The starting design is a 73-residue minibinder that lays its first strand alongside a strand of a bacterial NUDIX hydrolase and rests its helices against neighbouring loops. All structures and binding effects here come from computation, not measurement.

Target: MTARKKFCYDYPRPAVTVDIVVLTREEKPRVLLIRRKQDPFAGKWAIPGGFVNMDEDLESAARRELQEETGVQAGQLEQLHTFGDPNRDPRGRTISVAYITRVDADQVQPKAADDAAEVGWHSLSRPPALAFDHAKILACARQRLQEKEKTGS

Starting design: MKYIQFDQKEVKKDPELREEYRQYSAYWTLYNYYKGLLTKEQVLEFLKSIGIEDPEEFFAKTDEEEVYNFFFN

Predicted complex (target, then binder):
Amino acid sequence: MTARKKFCYDYPRPAVTVDIVVLTREEKPRVLLIRRKQDPFAGKWAIPGGFVNMDEDLESAARRELQEETGVQAGQLEQLHTFGDPNRDPRGRTISVAYITRVDADQVQPKAADDAAEVGWHSLSRPPALAFDHAKILACARQRLQEKEKTGS
Amino acid sequence: MKYIQFDQKEVKKDPELREEYRQYSAYWTLYNYYKGLLTKEQVLEFLKSIGIEDPEEFFAKTDEEEVYNFFFN
Repeated sequence: MTARKKFCYDYPRPAVTVDIVVLTREEKPRVLLIRRKQDPFAGKWAIPGGFVNMDEDLESAARRELQEETGVQAGQLEQLHTFGDPNRDPRGRTISVAYITRVDADQVQPKAADDAAEVGWHSLSRPPALAFDHAKILACARQRLQEKEKTGS
Repeated sequence: MKYIQFDQKEVKKDPELREEYRQYSAYWTLYNYYKGLLTKEQVLEFLKSIGIEDPEEFFAKTDEEEVYNFFFN
């Protein structure tokens, strides 16, 4: 059986990715980031995520990518926002559905996958330089938290 | 138009496919530039990020007609 390596289309078809913002429940939350091993942005920090497979729904893709890249099993996942600027990804036309979840840092032991260089907790309020448009995704997550603080989440 | 979706697992293990993907990404980046969606500074940053060895030279050598032909011919 021959695995397909690429697919060519007569009409434009955006790819779909997921990205998963994993935050600690601490007063000053930390975010789980991976350091990319592959181009584009090799060596840069990024939100864990990846492409959605043809036969899986979005939440399943988010759980799979998070587990594959970091070993973390998410509890409740909430859709945060969808990011679809045409210029956001140098690899091609992509649309990312971002998810957000909270964890207790002492209940998880993130571990980088074989194909990721590093995984770690970083400040949500002062994150490192990020790949792609992930700074916008984290800004959206910060706003979501501020809204919940106002309502007494 | 040549819209290509690359299998990410295959790209990781196949150097020829990885180079093809790098070239596709570079042309997609310039396509966004000629559509007015990126500045030159952003283009150079993206070209560097995808592993183009000399982003200025690639930008200078690859004009709008070449990019258009890549995707539409």

The binder's Tyr3, Gln5 and Asp7 form backbone hydrogen bonds with target Tyr9, Phe7 and Lys5, respectively. Farther along, the binder meets the target loops around Phe41 and from Pro86 to Arg93. Below, residues belong to the binder unless marked as the target's.

Does Tyr21→Met/Trp28→Tyr make this a better binder?

Result: Yes, it is predicted to, and this becomes the working design. In the second helix, Met21 lies against target Arg91 as tyrosine did. Tyr28 trades tryptophan's hydrogen bonds to the backbone of target Asp89 and Gly92 for one to that of target Arg93. Elsewhere, Tyr3 bonds to that same backbone and Gln8 to target Arg91. The loop may be better satisfied, but neither substitution can be credited alone.

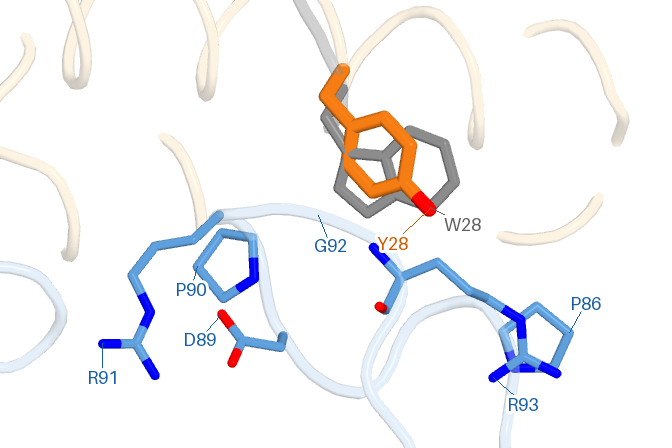
Trp28→Tyr beside target Asp89 to Arg93, with the old side chain gray, the new one orange and target residues blue. Dashes in these pictures mark polar contacts in a single prediction; the description keeps to bonds found in a majority of the models.

Does Arg18→Met/Leu37→Tyr make the association less stable?

Result: Yes, the modelled association is less stable, so both are dropped. Position 18, in the second helix, only grazes the target either way. In the following loop, Tyr37 keeps a backbone hydrogen bond to target Asn87 and adds contact with target Pro86 and Asn87, but Met1 leaves target Pro12 and Gln8 loses its bond to target Arg91. Those losses may outweigh the local gain.

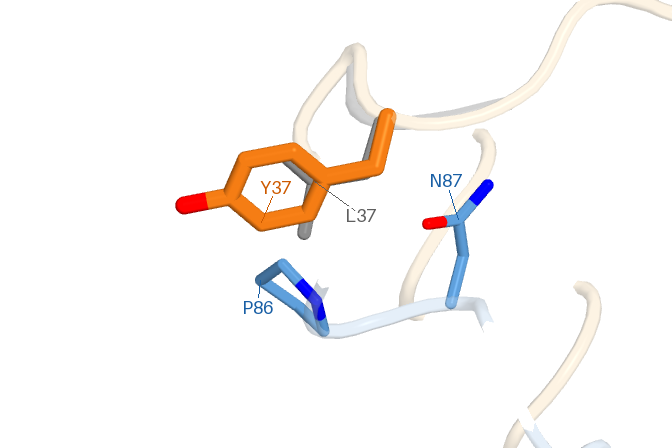
Leu37→Tyr beside target Pro86 and Asn87.

Is binding gained or reduced with Phe6→Tyr/Glu20→Trp?

Result: Predicted binding is reduced, and neither is kept. On the strand, Tyr6 touches target Lys6 as phenylalanine did. In the second helix, Trp20 forfeits glutamate's salt bridge to that lysine and finds no lasting partner, which probably contributes to the decline.

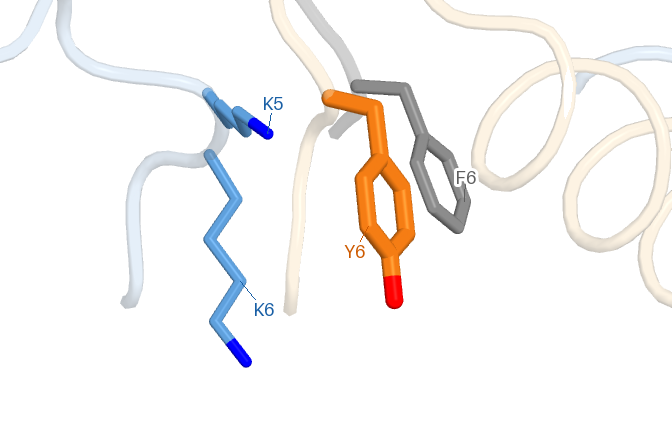
Phe6→Tyr beside target Lys5 and Lys6.

With Gln5→Tyr/Met21→Leu/Leu37→Lys, would the binder hold the target more firmly?

Result: No, far less firmly in the prediction, and the working design stands. Leu21 and Lys37 keep their predecessors' contacts with target Arg91 and Asn87, respectively. Tyr5 preserves the strand pairing and reaches target Ala15 and Phe51, but gives up glutamine's hydrogen bond to the backbone of target Arg13. Tyr3 also loses its bond to the backbone of target Arg93. Removing the glutamine is a plausible cause, though this round does not isolate it.

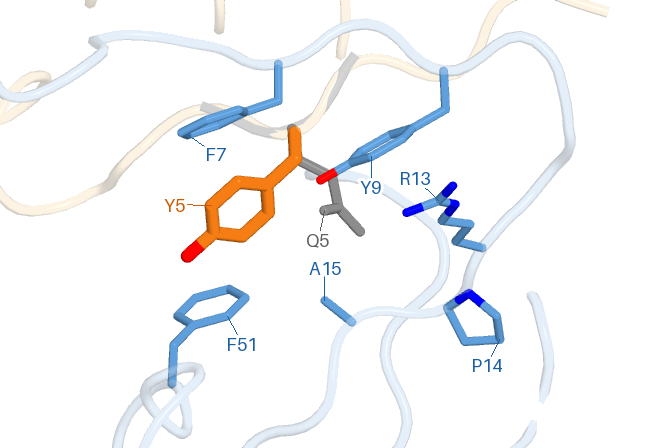
Gln5→Tyr among target Phe7, Tyr9, Arg13, Ala15 and Phe51.

Does Glu10→Val make this a better binder?

Result: No, it is predicted to be about the same, and Glu10 stays. Either side chain in the first helix rests against target Lys5, suggesting that this contact needs no negative charge.

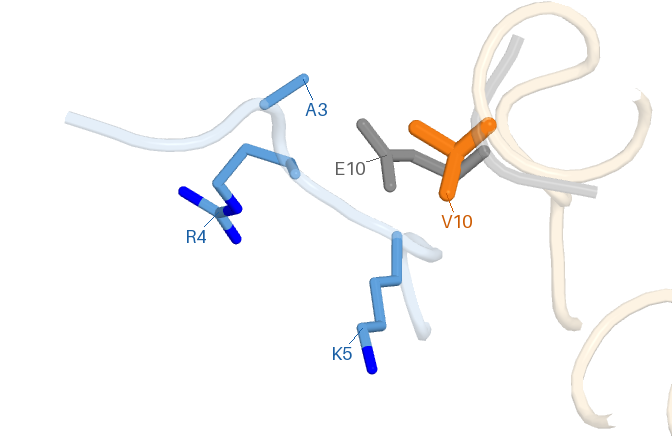
Glu10→Val beside target Ala3, Arg4 and Lys5.

Does Ile4→Leu make the association less stable?

Result: No, computed stability is about the same, and Ile4 stays. Leucine keeps the strand's contact with target Cys8 while losing that with target Lys6. A similar hydrophobic side chain apparently serves about as well.

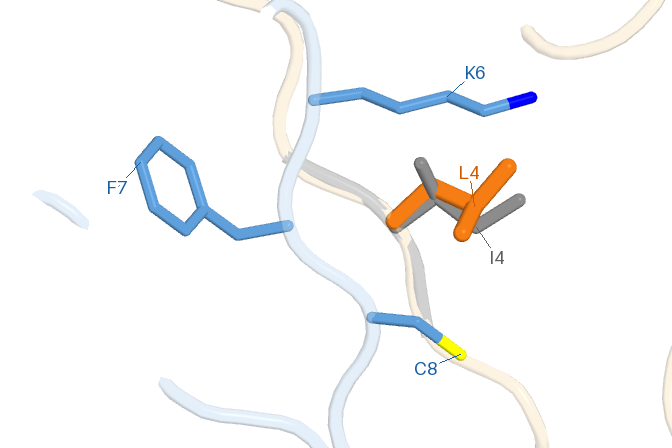
Ile4→Leu beside target Lys6, Phe7 and Cys8.

Is binding gained or reduced with Leu38→Ser?

Result: Gained, by prediction, and Ser38 joins the working design. This loop position touches target Asn87 before and after. Meanwhile, Tyr3 gains contact with target Arg13 and Arg93, and Ser25 hydrogen bonds to the backbone of target Pro90. A small polar residue may suit the asparagine better and let the binder settle closer.

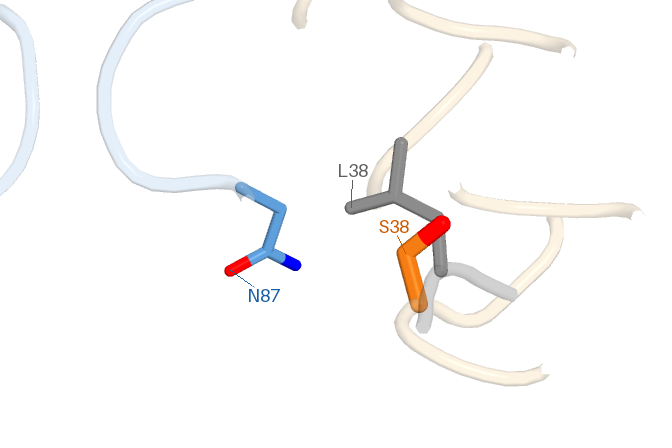
Leu38→Ser beside target Asn87.

With Ile50→Met, would the binder hold on more firmly?

Result: No, about as firmly in the model, so Ile50 remains. From the third helix, isoleucine touches target Pro40 and Pro90. Methionine keeps only the latter, at no evident cost.

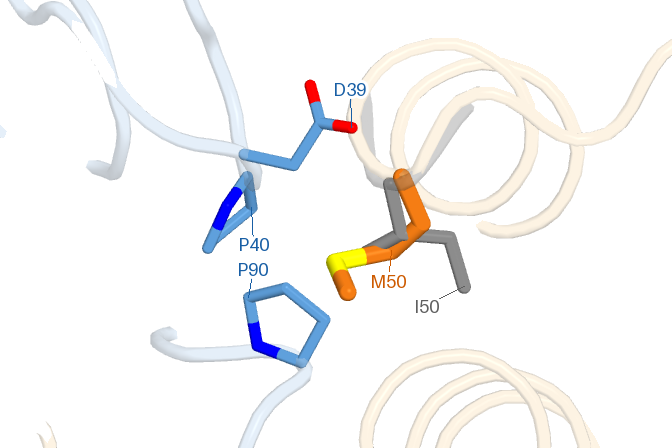
Ile50→Met near target Asp39, Pro40 and Pro90.

Does Tyr28→Trp/Ser38→Leu/Phe46→Leu improve the binder?

Result: No, it is predicted to be worse, and all are discarded. Trp28 lies against the target loop without tyrosine's hydrogen bonds to the backbone of target Pro86 and Arg93. Leu38 still meets target Asn87 but undoes an earlier gain. Leu46 loses phenylalanine's broad loop contact and only brushes target Phe41. Their separate effects cannot be told apart here.

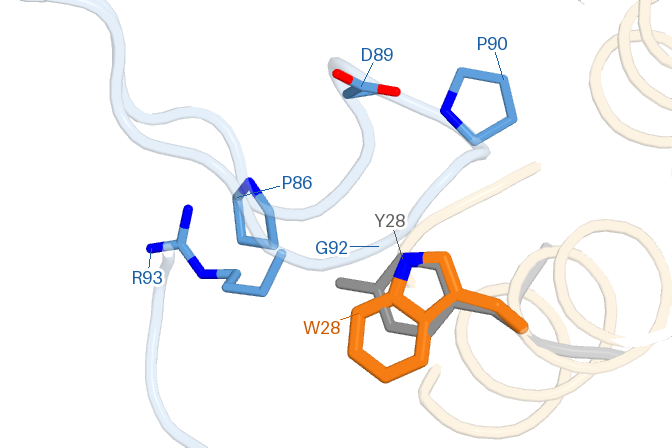
Tyr28→Trp among target Pro86, Pro90, Gly92 and Arg93.

Does Glu10→Val/Lys35→Glu/Val43→Ala destabilize the association?

Result: No, the modelled association becomes more stable, and all three are carried forward. Val10 still touches target Lys5, while positions 35 and 43, in the second and third helices, have no persistent target contact before or after. Met1 gains a backbone hydrogen bond with target Asp10, but other bonds disappear. Since Val10 alone was neutral, the other substitutions or the combination probably matter, though the contacts do not explain how.

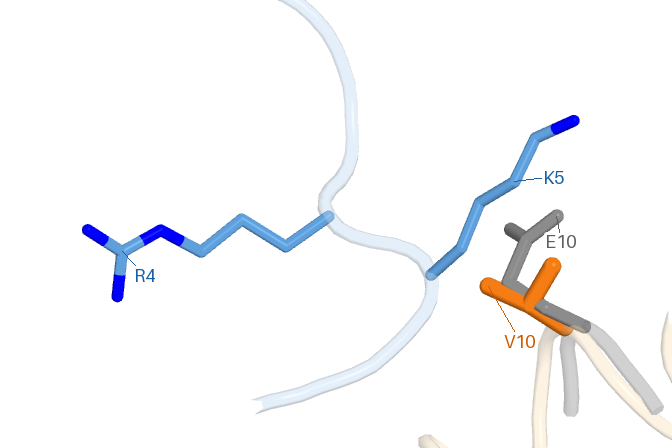
Glu10→Val beside target Arg4 and Lys5.

Is binding gained or reduced with Gln5→Glu?

Result: Predicted binding is sharply reduced, so Gln5 stays. Glutamate retains the strand pairing but loses the hydrogen bonds to target Tyr9 and the backbone of target Arg13, and Met1 and Tyr3 lose bonds too. Glutamine's amide can donate a hydrogen bond to a backbone carbonyl, whereas the similarly shaped carboxylate cannot, which likely explains the drop.

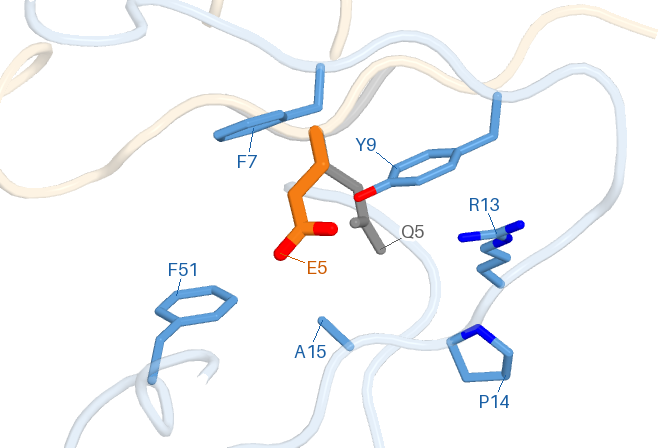
Gln5→Glu among target Phe7, Tyr9 and Arg13.

Would Lys12→Met/Asn32→Glu give a firmer hold on the target?

Result: No, the computed hold is far weaker, and both are dropped. In the first helix, Met12 reaches target Gln38 and still touches target Asp115, but cannot form lysine's salt bridge with it. Asp14 also loses its salt bridge to target Lys5. Position 32 only skims target Pro86 and Asn87 either way, so the lost charge pairs are likelier causes, though Glu32 may contribute.

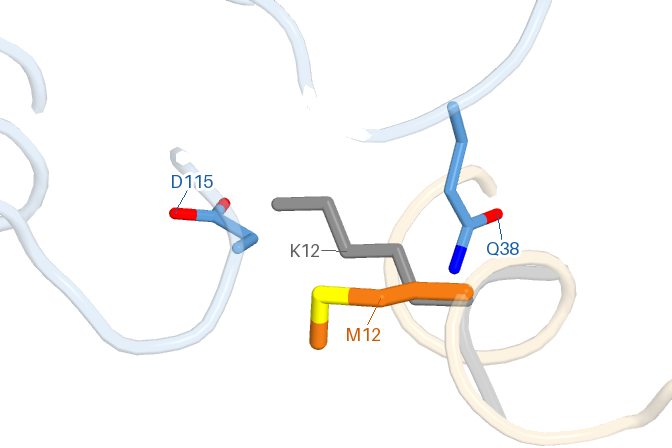
Lys12→Met beside target Gln38 and Asp115.

Does Val10→Asp make this a better binder?

Result: No, the prediction is essentially unchanged, and Val10 remains. Aspartate leans on target Lys5 as valine and glutamate do, without forming a salt bridge.

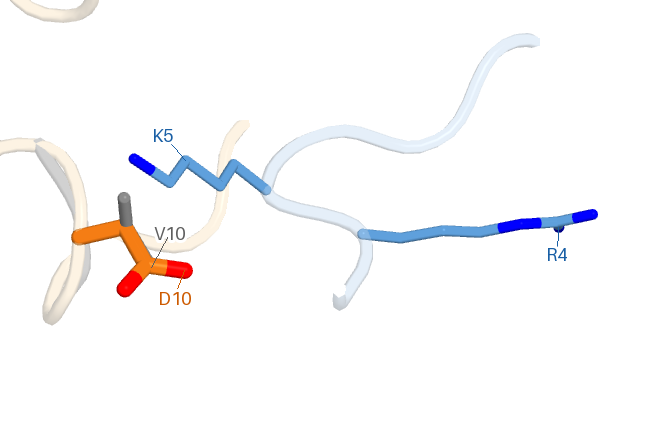
Val10→Asp beside target Arg4 and Lys5.

Does Gln5→Arg/Phe46→Ile make the association less stable?

Result: Yes, predicted stability falls, and neither is kept. Arg5 hydrogen bonds to target Thr94 and the backbone of target Arg91 and Arg93, but abandons glutamine's bonds to target Tyr9 and Arg13. Ile46 retains only target Pro90 from phenylalanine's broad footprint. The new bonds apparently fail to make up for what is lost.

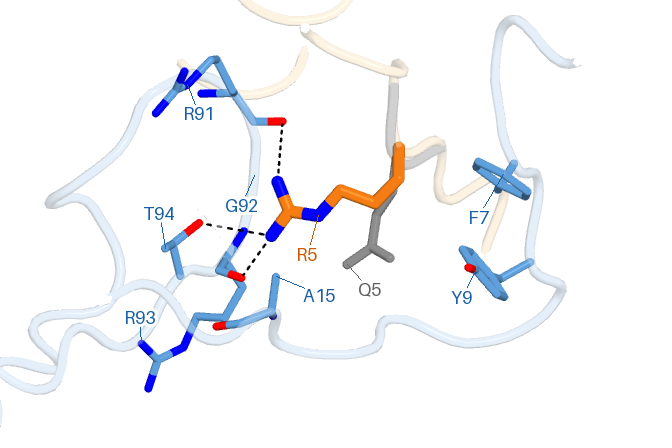
Gln5→Arg among target Tyr9, Arg91, Arg93 and Thr94.

Is binding gained or reduced with Met21→Tyr/Ser38→Leu?

Result: Greatly reduced in the model, so Met21 and Ser38 stay. The restored starting residues still touch target Arg91 and Asn87, respectively, but Gln8 loses its bond to target Arg91 and Met1 its bond to target Asp10. Leu38 has already compared poorly with serine, and the bulkier Tyr21 may also disturb target Arg91.

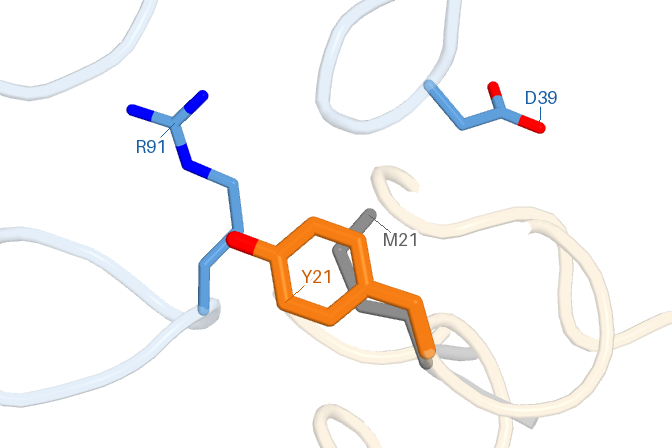
Met21→Tyr beside target Asp39 and Arg91.

With Phe46→Leu, would the binder grip the target more firmly?

Result: No, the expected grip is about the same, and Phe46 stays. Leucine keeps contact with target Pro90 while losing target Phe41 and Asn87 to Asp89. The ring's wide footprint thus seems dispensable, which suggests that the accompanying substitutions drove the earlier decline involving Leu46.

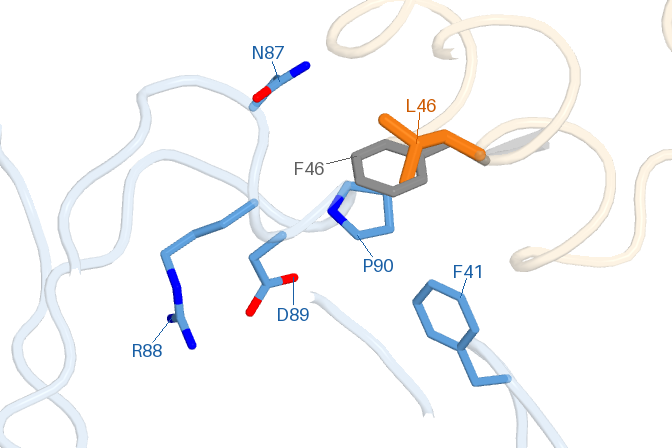
Phe46→Leu among target Phe41 and Asn87 to Pro90.

The best design overall carries Glu10→Val/Tyr21→Met/Trp28→Tyr/Lys35→Glu/Leu38→Ser/Val43→Ala. It is predicted to bind far better than the start, with a confidently modelled interface.

Final design: MKYIQFDQKVVKKDPELREEMRQYSAYYTLYNYYEGLSTKEQALEFLKSIGIEDPEEFFAKTDEEEVYNFFFN

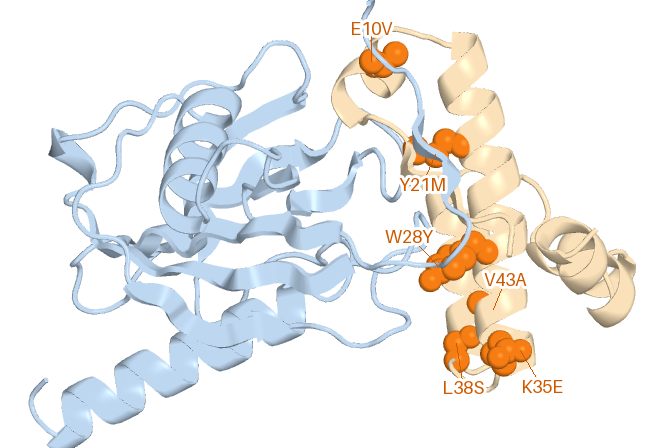
The final complex, with the target pale blue, the binder pale orange and side chains that differ from the start as orange spheres.

For this target, the predictions favor a binder strand paired with target Lys5 to Asp10, with glutamine at position 5 to bond to the backbone of target Arg13. They favor keeping the salt bridges from Lys12, Asp14 and Glu20 to target Asp115, Lys5 and Lys6, although none is tested alone. Along the target loop from Pro86 to Arg93, they prefer small, polar Ser38 and the combination of flexible Met21 with hydrogen-bonding Tyr28. Positions 4, 46 and 50 tolerate the hydrophobic replacements tried singly, and position 10 accepts valine or an acid. The changes to avoid are replacing Gln5, trading charge pairs for hydrophobic side chains, and restoring bulk at positions 21 and 38.